# Tuning an antibody against a DUF3768 protein

The antibody covers a patch of a DUF3768 domain-containing protein from Hyphomicrobiales where loops meet several strands. One loop presents a proline and a phenylalanine among acidic residues, the strands mix aromatic and charged side chains, and another loop supplies an arginine.

Target sequence: MKQADAIRRLNDQFRQTFVGGTVLTTVGVRELSDADQVAIIRAVQRFDDFHPENDPFEEHDFGAFDHDGTRYFWKIDYYDLDLRHRSKDPADPAFTMHVLTIMRADEY

Starting antibody variable domains: VH: QVQLVQSGAEVKKPGASVKVSCKAFGYYIYMHDNHWVRQAPGQGLEWVGWIDKGDGETNYAQKFQGRVTMTRDTSISTAYMELSRLRSDDTAVYYCARDSNSSVSLWIWGQGTMVTVSS VL: DIQMTQSPSSVSASVGDRVTIACRASESISDDLNWYQQRPGKAPQLLIYAASDLLSGVPSRFSGSGSGTDFTLTINSLQPEDFATYYCQQEKSYPLTFGGGTKLEIK

This is the structural model for those sequences.
């Protein structure tokens, strides 16, 4: 089984359930109404628009979507368990803290 | 669309410096490590260095150490490479490139910036 | 630094041919090897990572194999768009290094 398959399974489980990692939203998302925040979260959990142009490694680690005329990104990063450095083995939860960040696309 | 767009071609004299920009679209520059690779006319690819997505730490190939500086401005999602004390053998196309999330596979490349150093 | 040696430096072939390109590392790099295609006047494009894994969207006629020090890129049934220069690149350690390239030309 190639490493990307294992990474993808972990990423999908985490993204769809919010279990197995840390979920963060940025101020561009947190300033929205409760209804909009819920809709954005659900759009992330249900995201399935993966294709070669945006997911060539098949890791399911990034996506972009529109909500109410505004573009948002989500991204999963792979950190060591102390959240200090990149994970040395993103396919193994024993070495990896998954961090999902949900943000407005134009938020700097 | 995820892409990298670089600044235009430059003509420089020996001894000058050049600064090439690389603007990220469809994602933020701090989401991935940014690499620079050059290619002299008719020759192969040569890695120049990279800037880390997290803390902005840099690592340069030994032959460029002391002459190259890689920086970024996250507010405009742009990476930069500056090469000083130019000489004629620095004539090349300079590419910026983005790695993957899990490895150092250079997936997204800018269109390249031709830097010509001549007297 | 890890030296990457590609062979041949050029090869002439016809549409429909099977072509193999070799890449050798000066020390073991496990499977930390990428293959790129570069068409004239264009930036390189990643084809294969981890020695044998095709990037999504890359035609299945491309395949990579090898581990350690000896690697190959194989193109089965060449198409007109495959005539380009191919580079291997190791990612085992910095500095990242590329092979010298193999130019695939139409016969």
């Amino acid at each position: 089984m190639k490493q990307a398959d294992a990474i993808r399974r972990l990423n999908d489980q985490f993204r769809q359930t919010f279990v197995g990692g840390t979920v963060l939203t940025t101020v561009g998302v947190r300033e929205l109404s409760d209804a909009d925040q819920v809709a954005i979260i659900r759009a992330v959990q249900r995201f399935d628009d993966f294709h070669p142009e945006n997911d060539p490694f098949e890791e399911h680690d990034f996506g972009a979507f529109d909500h109410d005329g505004t573009r948002y990104f989500w991204k999963i990063d792979y950190y060591d368990l102390d959240l200090r450095h990149r994970s040395k083995d993103p396919a193994d939860p024993a070495f990896t803290m998954h961090v999902l960040t949900i943000m407005r696309a134009d938020e700097y | 669309q995820v892409q990298l767009v670089q600044s235009g071609a430059e003509v420089k004299k020996p001894g000058a410096s050049v600064k090439v920009s690389c603007k990220a679209f469809g994602y933020y520059i701090y989401m991935h490590d940014n690499h620079w690779v050059r290619q002299a006319p008719g020759q192969g690819l040569e890695w120049v260095g990279w800037i880390d997505k997290g803390d902005g730490e840099t690592n340069y190939a030994q032959k460029f150490q002391g002459r190259v500086t890689m920086t970024r401005d996250t507010s405009i999602s742009t990476a930069y490479m500056e090469l000083s004390r130019l000489r004629s053998d620095d004539t090349a196309v300079y590419y910026c490139a983005r790695d993957s999330n899990s490895s150092v596979s250079l997936w997204i490349w800018g269109q390249g910036t031709m830097v010509t150093v001549s007297s | 630094d890890i030296q990457m040696t590609q062979s041949p430096s050029s090869v002439s072939a016809s549409v429909g041919d099977r072509v193999t390109i070799a890449c050798r590392a000066s020390e073991s790099i496990s499977d930390d090897l990428n293959w790129y295609q570069q068409r004239p006047g264009k930036a390189p494009q990643l084809l294969i990572y981890a020695a044998s894994d095709l990037l999504s969207g890359v035609p299945s006629r491309f395949s990579g194999s090898g581990s350690g020090t000896d690697f190959t890129l194989t193109i089965n049934s060449l198409q007109p768009e495959d005539f380009a220069t191919y580079y291997c690149q190791q990612e085992k350690s910095y500095p990242l290094t590329f092979g010298g390239g193999t130019k695939l030309e139409i016969k």

Numbering is sequential along each chain. The heavy-chain loop CDR-H1 lies against target F62, F73 and K75, while CDR-H2 faces target D77 and R86. CDR-H3 reaches target E59 and D61, and joins the light chain around target P56 and F57.

However plausible they look, all structures and binding effects here are computed, not measured. Each candidate is built on and compared with the reference, the best design so far, which is initially the starting antibody.

## 1. Heavy-chain G26K and N101Y

Heavy-chain G26 only grazes target F62 and F73. Heavy-chain N101 hydrogen-bonds to target D61, K75, R86 and the backbone of I76, and rests against target Y78.

This variant is predicted to bind far less tightly than the reference and is dropped. It yields no reliable pose. A bulky tyrosine probably cannot reproduce asparagine's polar network, although the lysine may share the blame.

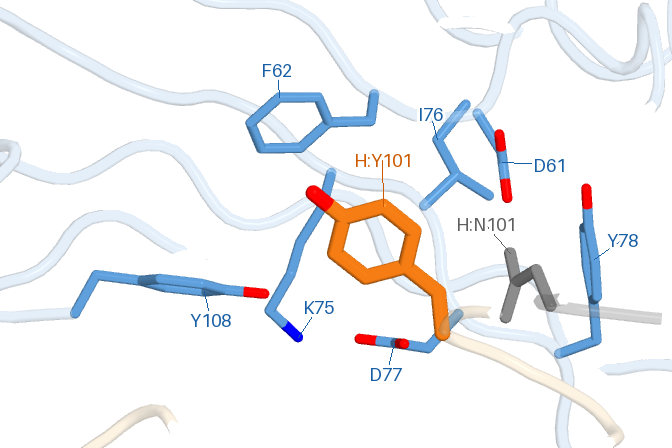
Heavy-chain N101Y near target D61, K75, I76 and Y78, with the old side chain gray, the new one orange and target residues blue. Only one of the repeated predictions is pictured each time, with dashes for its possible hydrogen bonds; only those that persist from model to model count as bonds in the text.

## 2. Heavy-chain W107F

Heavy-chain W107 lies against target N54, P56 and F57. Phenylalanine offers a smaller aromatic surface.

The mutation is predicted to compromise affinity severely, so the reference stands. The modelled complex is too uncertain to show why, or whether the smaller ring would cost as much in another sequence context.

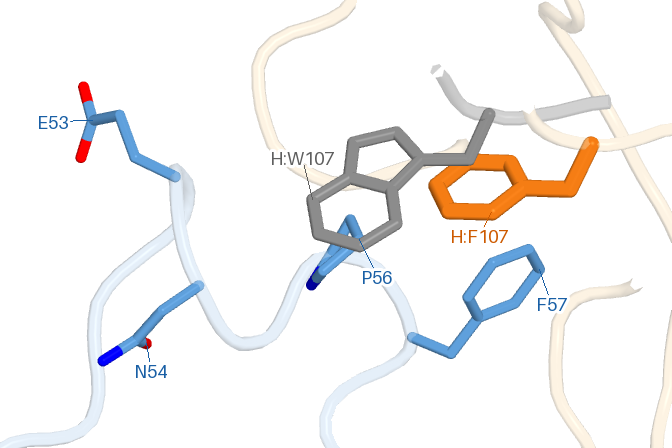
Heavy-chain W107F beside target E53, N54, P56 and F57.

## 3. Heavy-chain H32D and S100T

Heavy-chain H32 touches target K75, and heavy-chain S100 touches target F57.

Against the target, this candidate is predicted to perform worse than the reference and is set aside. No dependable pose emerges. Aspartate might seem a natural partner for target K75, but target D61 is nearby and could repel it. Threonine's extra methyl group could also crowd target F57.

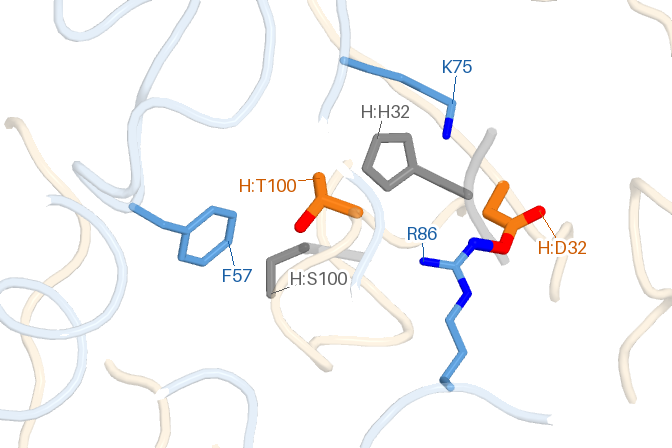
Heavy-chain H32D and S100T with target F57, K75 and R86.

## 4. Heavy-chain S102T

Heavy-chain S102 hydrogen-bonds to target E59. Threonine keeps the hydroxyl and adds a methyl group.

The S102T variant is predicted to bind less tightly than the reference and is not kept. Its contacts cannot be assigned with confidence. One possibility is that branching makes the hydroxyl harder to position in this part of CDR-H3.

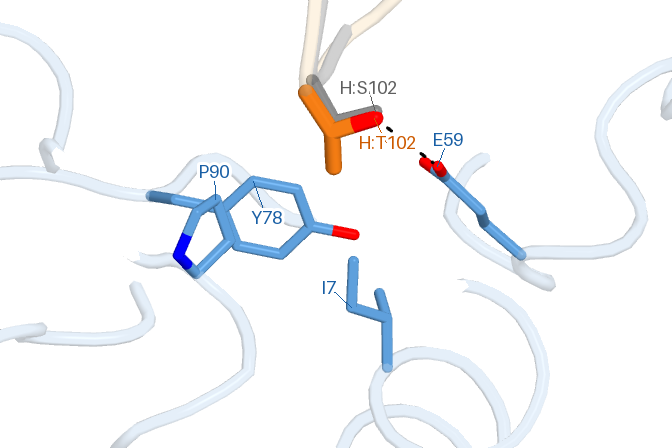
Heavy-chain S102T among target I7, E59, Y78 and P90.

## 5. Heavy-chain Y28N and W107F

Heavy-chain Y28 contacts target F73, A105, D106 and Y108 and hydrogen-bonds to the target backbone from R104 to E107. Heavy-chain W107 covers target N54, P56 and F57.

Together, the mutations are predicted to leave affinity about the same, and the reference stays. Heavy-chain N28 only brushes target Y108. Heavy-chain F107 retains target P56 and F57, and heavy-chain V104 takes over from S105 against target F57. These contacts do not explain why the pair is tolerated when W107F alone fares so poorly, a warning against simply adding up the effects of mutations.

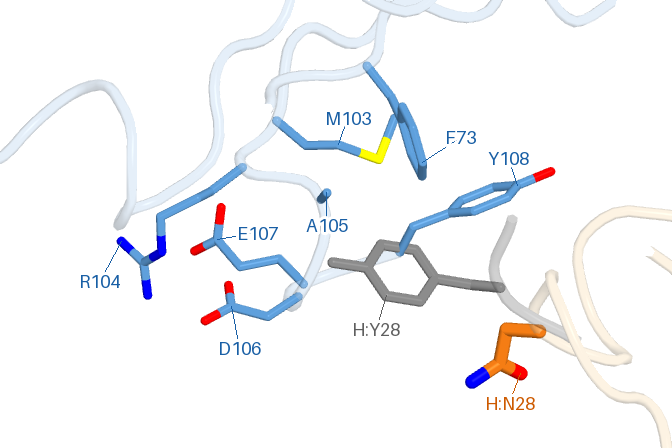
Heavy-chain Y28N beside target F73 and M103 through Y108.

## 6. Heavy-chain H32Y

Heavy-chain H32 rests against target K75. Tyrosine offers a longer aromatic side chain tipped with a hydroxyl.

Against the target, the H32Y variant is predicted to perform far better, and it becomes the reference. Heavy-chain Y32 keeps the contact with target K75 and adds a hydrogen bond to target D61. Elsewhere, heavy-chain D52 gains a salt bridge to target R86. Tyrosine probably suits this spot because its ring can lie along the lysine while its hydroxyl reaches the aspartate.

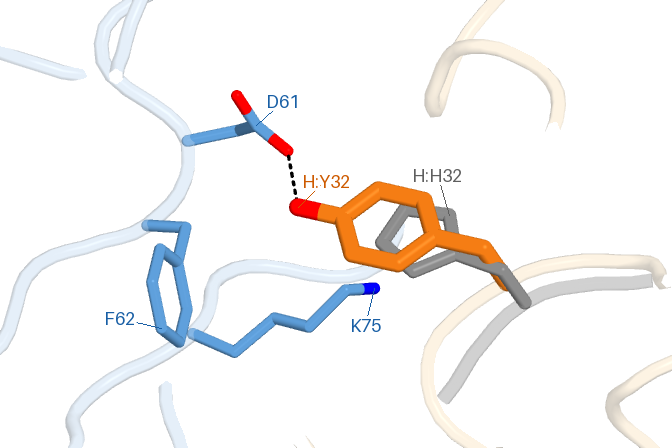
Heavy-chain H32Y with target D61, F62 and K75.

## 7. Heavy-chain S102H and light-chain L55W

Heavy-chain S102 hydrogen-bonds to target E59, while light-chain L55 sits against target P56 and F57.

This variant is predicted to bind far less tightly than the reference and is discarded. It has no trustworthy pose. Both mutations put larger side chains at existing contacts, so crowding is plausible at either site.

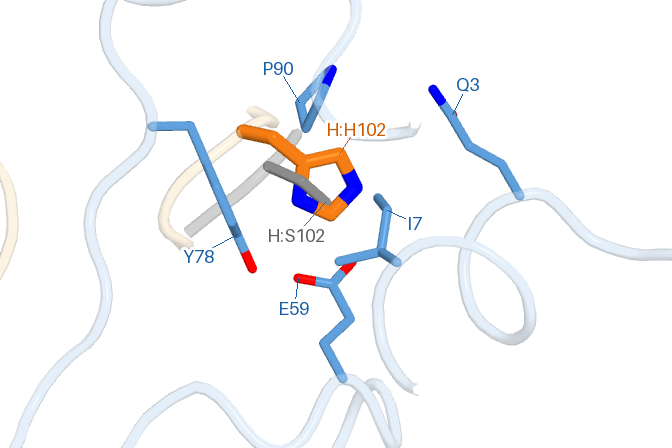
Heavy-chain S102H among target Q3, I7, E59, Y78 and P90.

## 8. Heavy-chain Y27L and light-chain L55I

Heavy-chain Y27 contacts target F62, and light-chain L55 contacts target P56 and F57.

The mutations are predicted to compromise affinity sharply, and neither is kept. The antibody shifts on the target. Heavy-chain L27 meets target F73 instead of F62, light-chain I55 retains only target F57, and heavy-chain Y28 loses part of its hold. New contacts, including a salt bridge from heavy-chain D99 to target R86, apparently cannot make up for the altered fit.

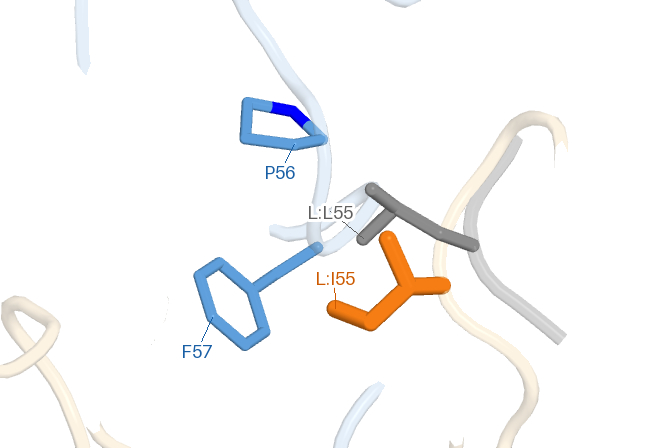
Light-chain L55I beside target P56 and F57.

## 9. Heavy-chain S102R

Heavy-chain S102 offers its hydroxyl to target E59. Arginine brings length and a positive charge.

Against the target, this candidate is predicted to perform worse, leaving the reference in place. Heavy-chain R102 forms a salt bridge with target E59, hydrogen-bonds to target Q3 and touches target I7, Y78 and P90. However, hydrogen bonds vanish between heavy-chain Y32 and target D61, heavy-chain N101 and target Y78, and light-chain Y49 and the target F57 backbone. Accommodating arginine seems to cost more elsewhere than it gains locally.

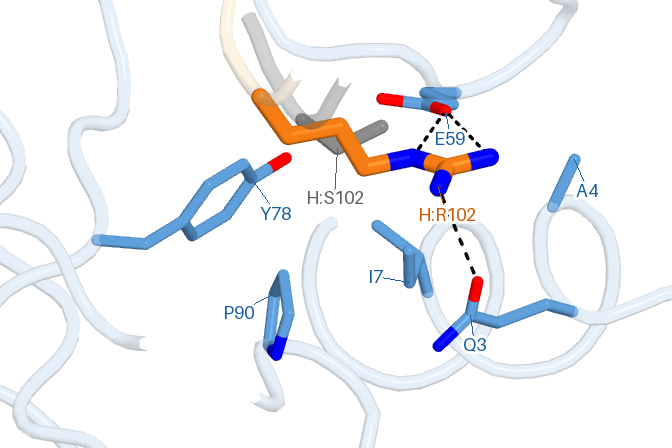
Heavy-chain S102R with target Q3, I7, E59, Y78 and P90.

## 10. Light-chain Y49F and L55I

Light-chain Y49, a framework residue, lies against target F57 and hydrogen-bonds to its backbone. Light-chain L55 touches target P56 and F57.

This variant is expected to bind less tightly than the reference and is dropped. Light-chain F49 contacts target A4 and F57 but lacks the hydroxyl for the hydrogen bond, while light-chain I55 keeps leucine's partners. The missing bond, isoleucine's different shape or both could be responsible.

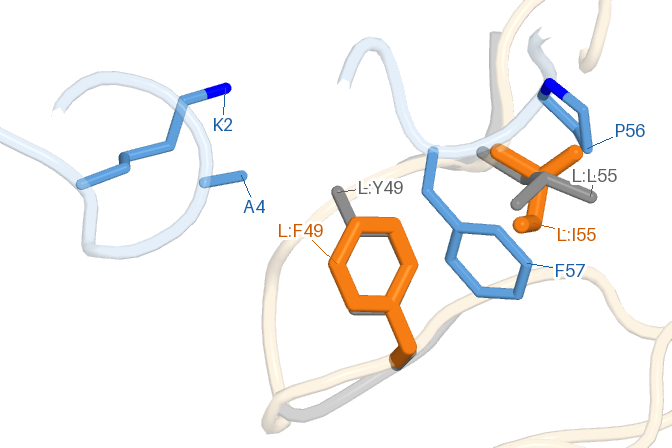
Light-chain Y49F and L55I with target K2, A4, P56 and F57.

## 11. Heavy-chain S100G and light-chain S56R

Heavy-chain S100 touches target F57. Light-chain S56 contacts target P52, P56 and E58, and its backbone hydrogen-bonds to that of target P56.

The mutations are predicted to spare affinity without improving it, so the reference is unchanged. Heavy-chain G100 scarcely reaches target F57. Light-chain R56 keeps the backbone bond, touches target H51, and adds a salt bridge and a hydrogen bond to target D55. Gain and loss may cancel, or both may be small.

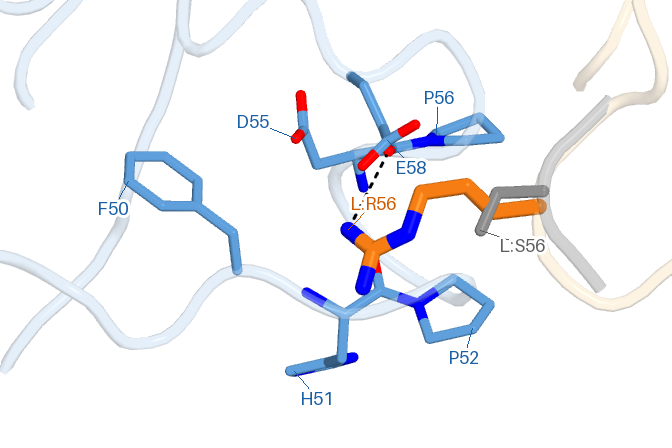
Light-chain S56R near target H51, P52, D55, P56 and E58.

## 12. Heavy-chain S102R and W107T

Heavy-chain S102 hydrogen-bonds to target E59, and heavy-chain W107 spans target E53, N54, P56 and F57 in the reference.

Against the target, this candidate is predicted to perform far worse and is rejected. Heavy-chain R102 again pairs with target E59, and heavy-chain Y32 again loses its bond to target D61. Heavy-chain T107 reaches only target P56 and F57. Reduced coverage of that loop may compound the cost of arginine in this combination.

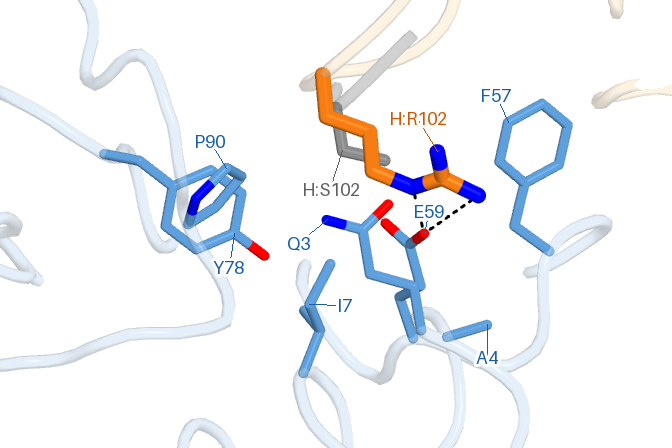
Heavy-chain S102R amid target I7, F57, E59, Y78 and P90.

## 13. Heavy-chain S105I and light-chain S56W

Heavy-chain S105 touches target F57. Light-chain S56 lies along target P52, P56 and E58, bonded to the loop's backbone.

This variant is predicted to bind less tightly than the reference and is not carried forward. Both new residues keep the old contacts, and the tryptophan adds target F50 and H51. Yet heavy-chain Y32 loses its bond to target D61, and heavy-chain D52 its salt bridge to target R86. The added bulk may nudge these polar partners out of alignment.

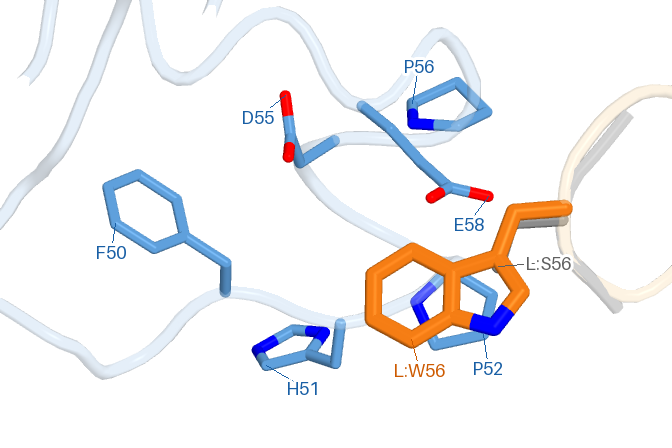
Light-chain S56W beside target F50, H51, P52, P56 and E58.

## 14. Light-chain S56N

Here light-chain S56, which contacts target P52, P56 and E58, changes alone.

The S56N mutation is predicted to leave affinity about where it is, and the reference keeps serine. Asparagine makes the same contacts, including the backbone hydrogen bond to target P56. That bond needs no particular side chain, which probably explains the tolerance.

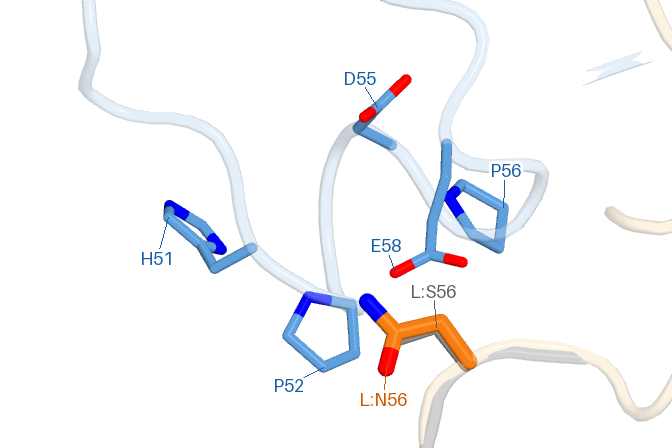
Light-chain S56N with target P52, P56 and E58.

## 15. Heavy-chain V104D

Heavy-chain V104 has no consistent contact with the target. Aspartate introduces a negative charge.

Against the target, the V104D variant is predicted to perform on par with the reference and is not adopted. Heavy-chain D104 only skims target R86, while heavy-chain D52 loses its salt bridge to that arginine and heavy-chain K53 no longer sits unfavorably close to it. These electrostatic changes may roughly balance.

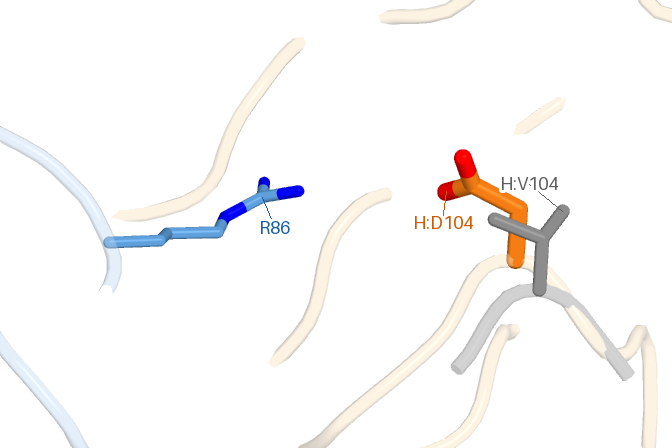
Heavy-chain V104D and target R86.

## 16. Heavy-chain Y28G and G54D

Heavy-chain Y28 rests on target F73, M103, A105, E107 and Y108 and hydrogen-bonds to the nearby target backbone. Heavy-chain G54 makes no lasting contact.

This variant is predicted to bind more tightly and becomes the reference, with both mutations joining H32Y. Heavy-chain G28 merely grazes target F73. Heavy-chain D54 forms a salt bridge with target R86 and both touches and hydrogen-bonds to target Y79. These gains plausibly outweigh the lost tyrosine contacts, though neither mutation is tested alone.

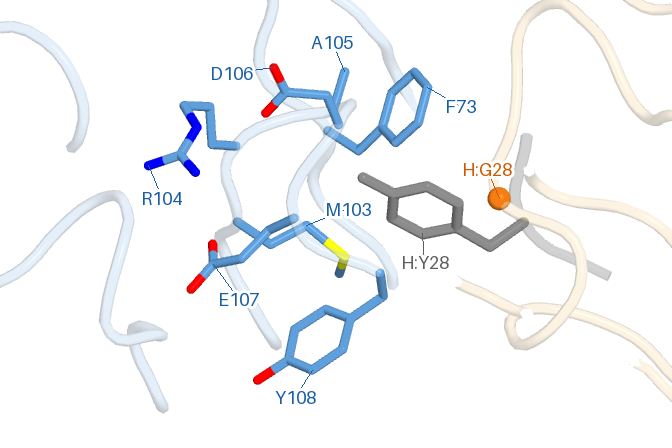
Heavy-chain Y28G beside target F73 and M103 through Y108.

## 17. Heavy-chain Y32R and light-chain S56F

Heavy-chain Y32 hydrogen-bonds to target D61 and lies against target K75. Light-chain S56 contacts target P52, P56 and E58, with hydrogen bonds to the latter two.

The mutations are predicted to compromise affinity, and the reference holds. Heavy-chain R32 forms a salt bridge with target D61 but leaves target K75, and heavy-chain M31 loses its contact with target F62 and its backbone bond to target K75. Light-chain F56 adds target H51 but gives up the bond to target E58. Repulsion between the arginine and target K75 may contribute, but the two mutations cannot be separated.

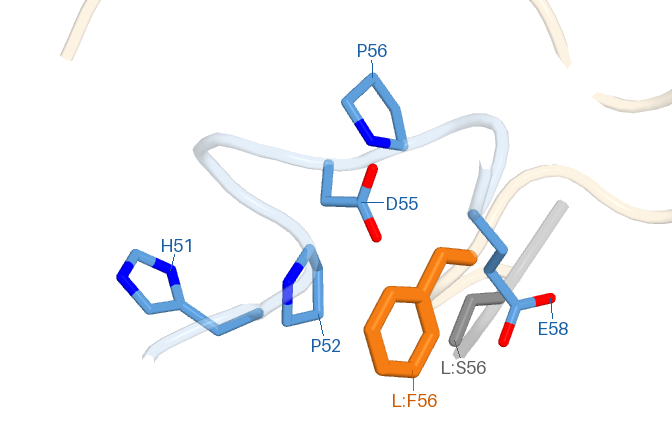
Light-chain S56F near target H51, P52, P56 and E58.

## What the target wants from a binder

The best design overall is candidate 16, which carries heavy-chain Y28G, H32Y and G54D. It is predicted to bind far more tightly than the starting antibody, with moderate confidence in its modelled interface.

Final sequence: VH: QVQLVQSGAEVKKPGASVKVSCKAFGYGIYMYDNHWVRQAPGQGLEWVGWIDKDDGETNYAQKFQGRVTMTRDTSISTAYMELSRLRSDDTAVYYCARDSNSSVSLWIWGQGTMVTVSS VL: DIQMTQSPSSVSASVGDRVTIACRASESISDDLNWYQQRPGKAPQLLIYAASDLLSGVPSRFSGSGSGTDFTLTINSLQPEDFATYYCQQEKSYPLTFGGGTKLEIK

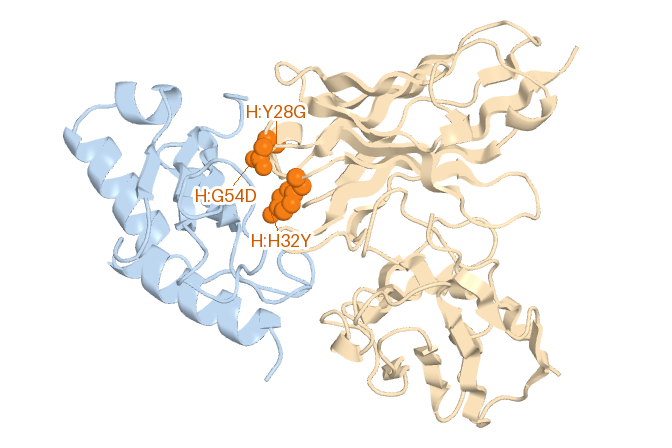
The whole final complex, with the target pale blue, the antibody pale orange and side chains that differ from the start as orange spheres.

Around target D61 and K75, the predictions favor neutral side chains that form hydrogen bonds. Tyrosine at heavy-chain 32 has the clearest support, with heavy-chain N101 bonding to the same pair and heavy-chain M31 covering the neighboring hydrophobic residues. Facing target R86, they favor the aspartates at heavy-chain 33, 52 and 54, although the last is assessed only alongside Y28G.

Target P56 and F57 appear best served by the aromatic and aliphatic cradle of heavy-chain W107 and light-chain L46, Y49 and L55. Candidates that alter it usually lose predicted affinity, with Y28N plus W107F the exception. Beside target E59, serine at heavy-chain 102 is favored over both threonine and arginine. Heavy-chain 28 and 104 and light-chain 56 allow more variety, though both paired candidates with an aromatic residue at light-chain 56 fare worse.

The predictions argue against adding bulk or charge for a local contact when it disturbs the existing polar network, especially the hydrogen bond between heavy-chain Y32 and target D61.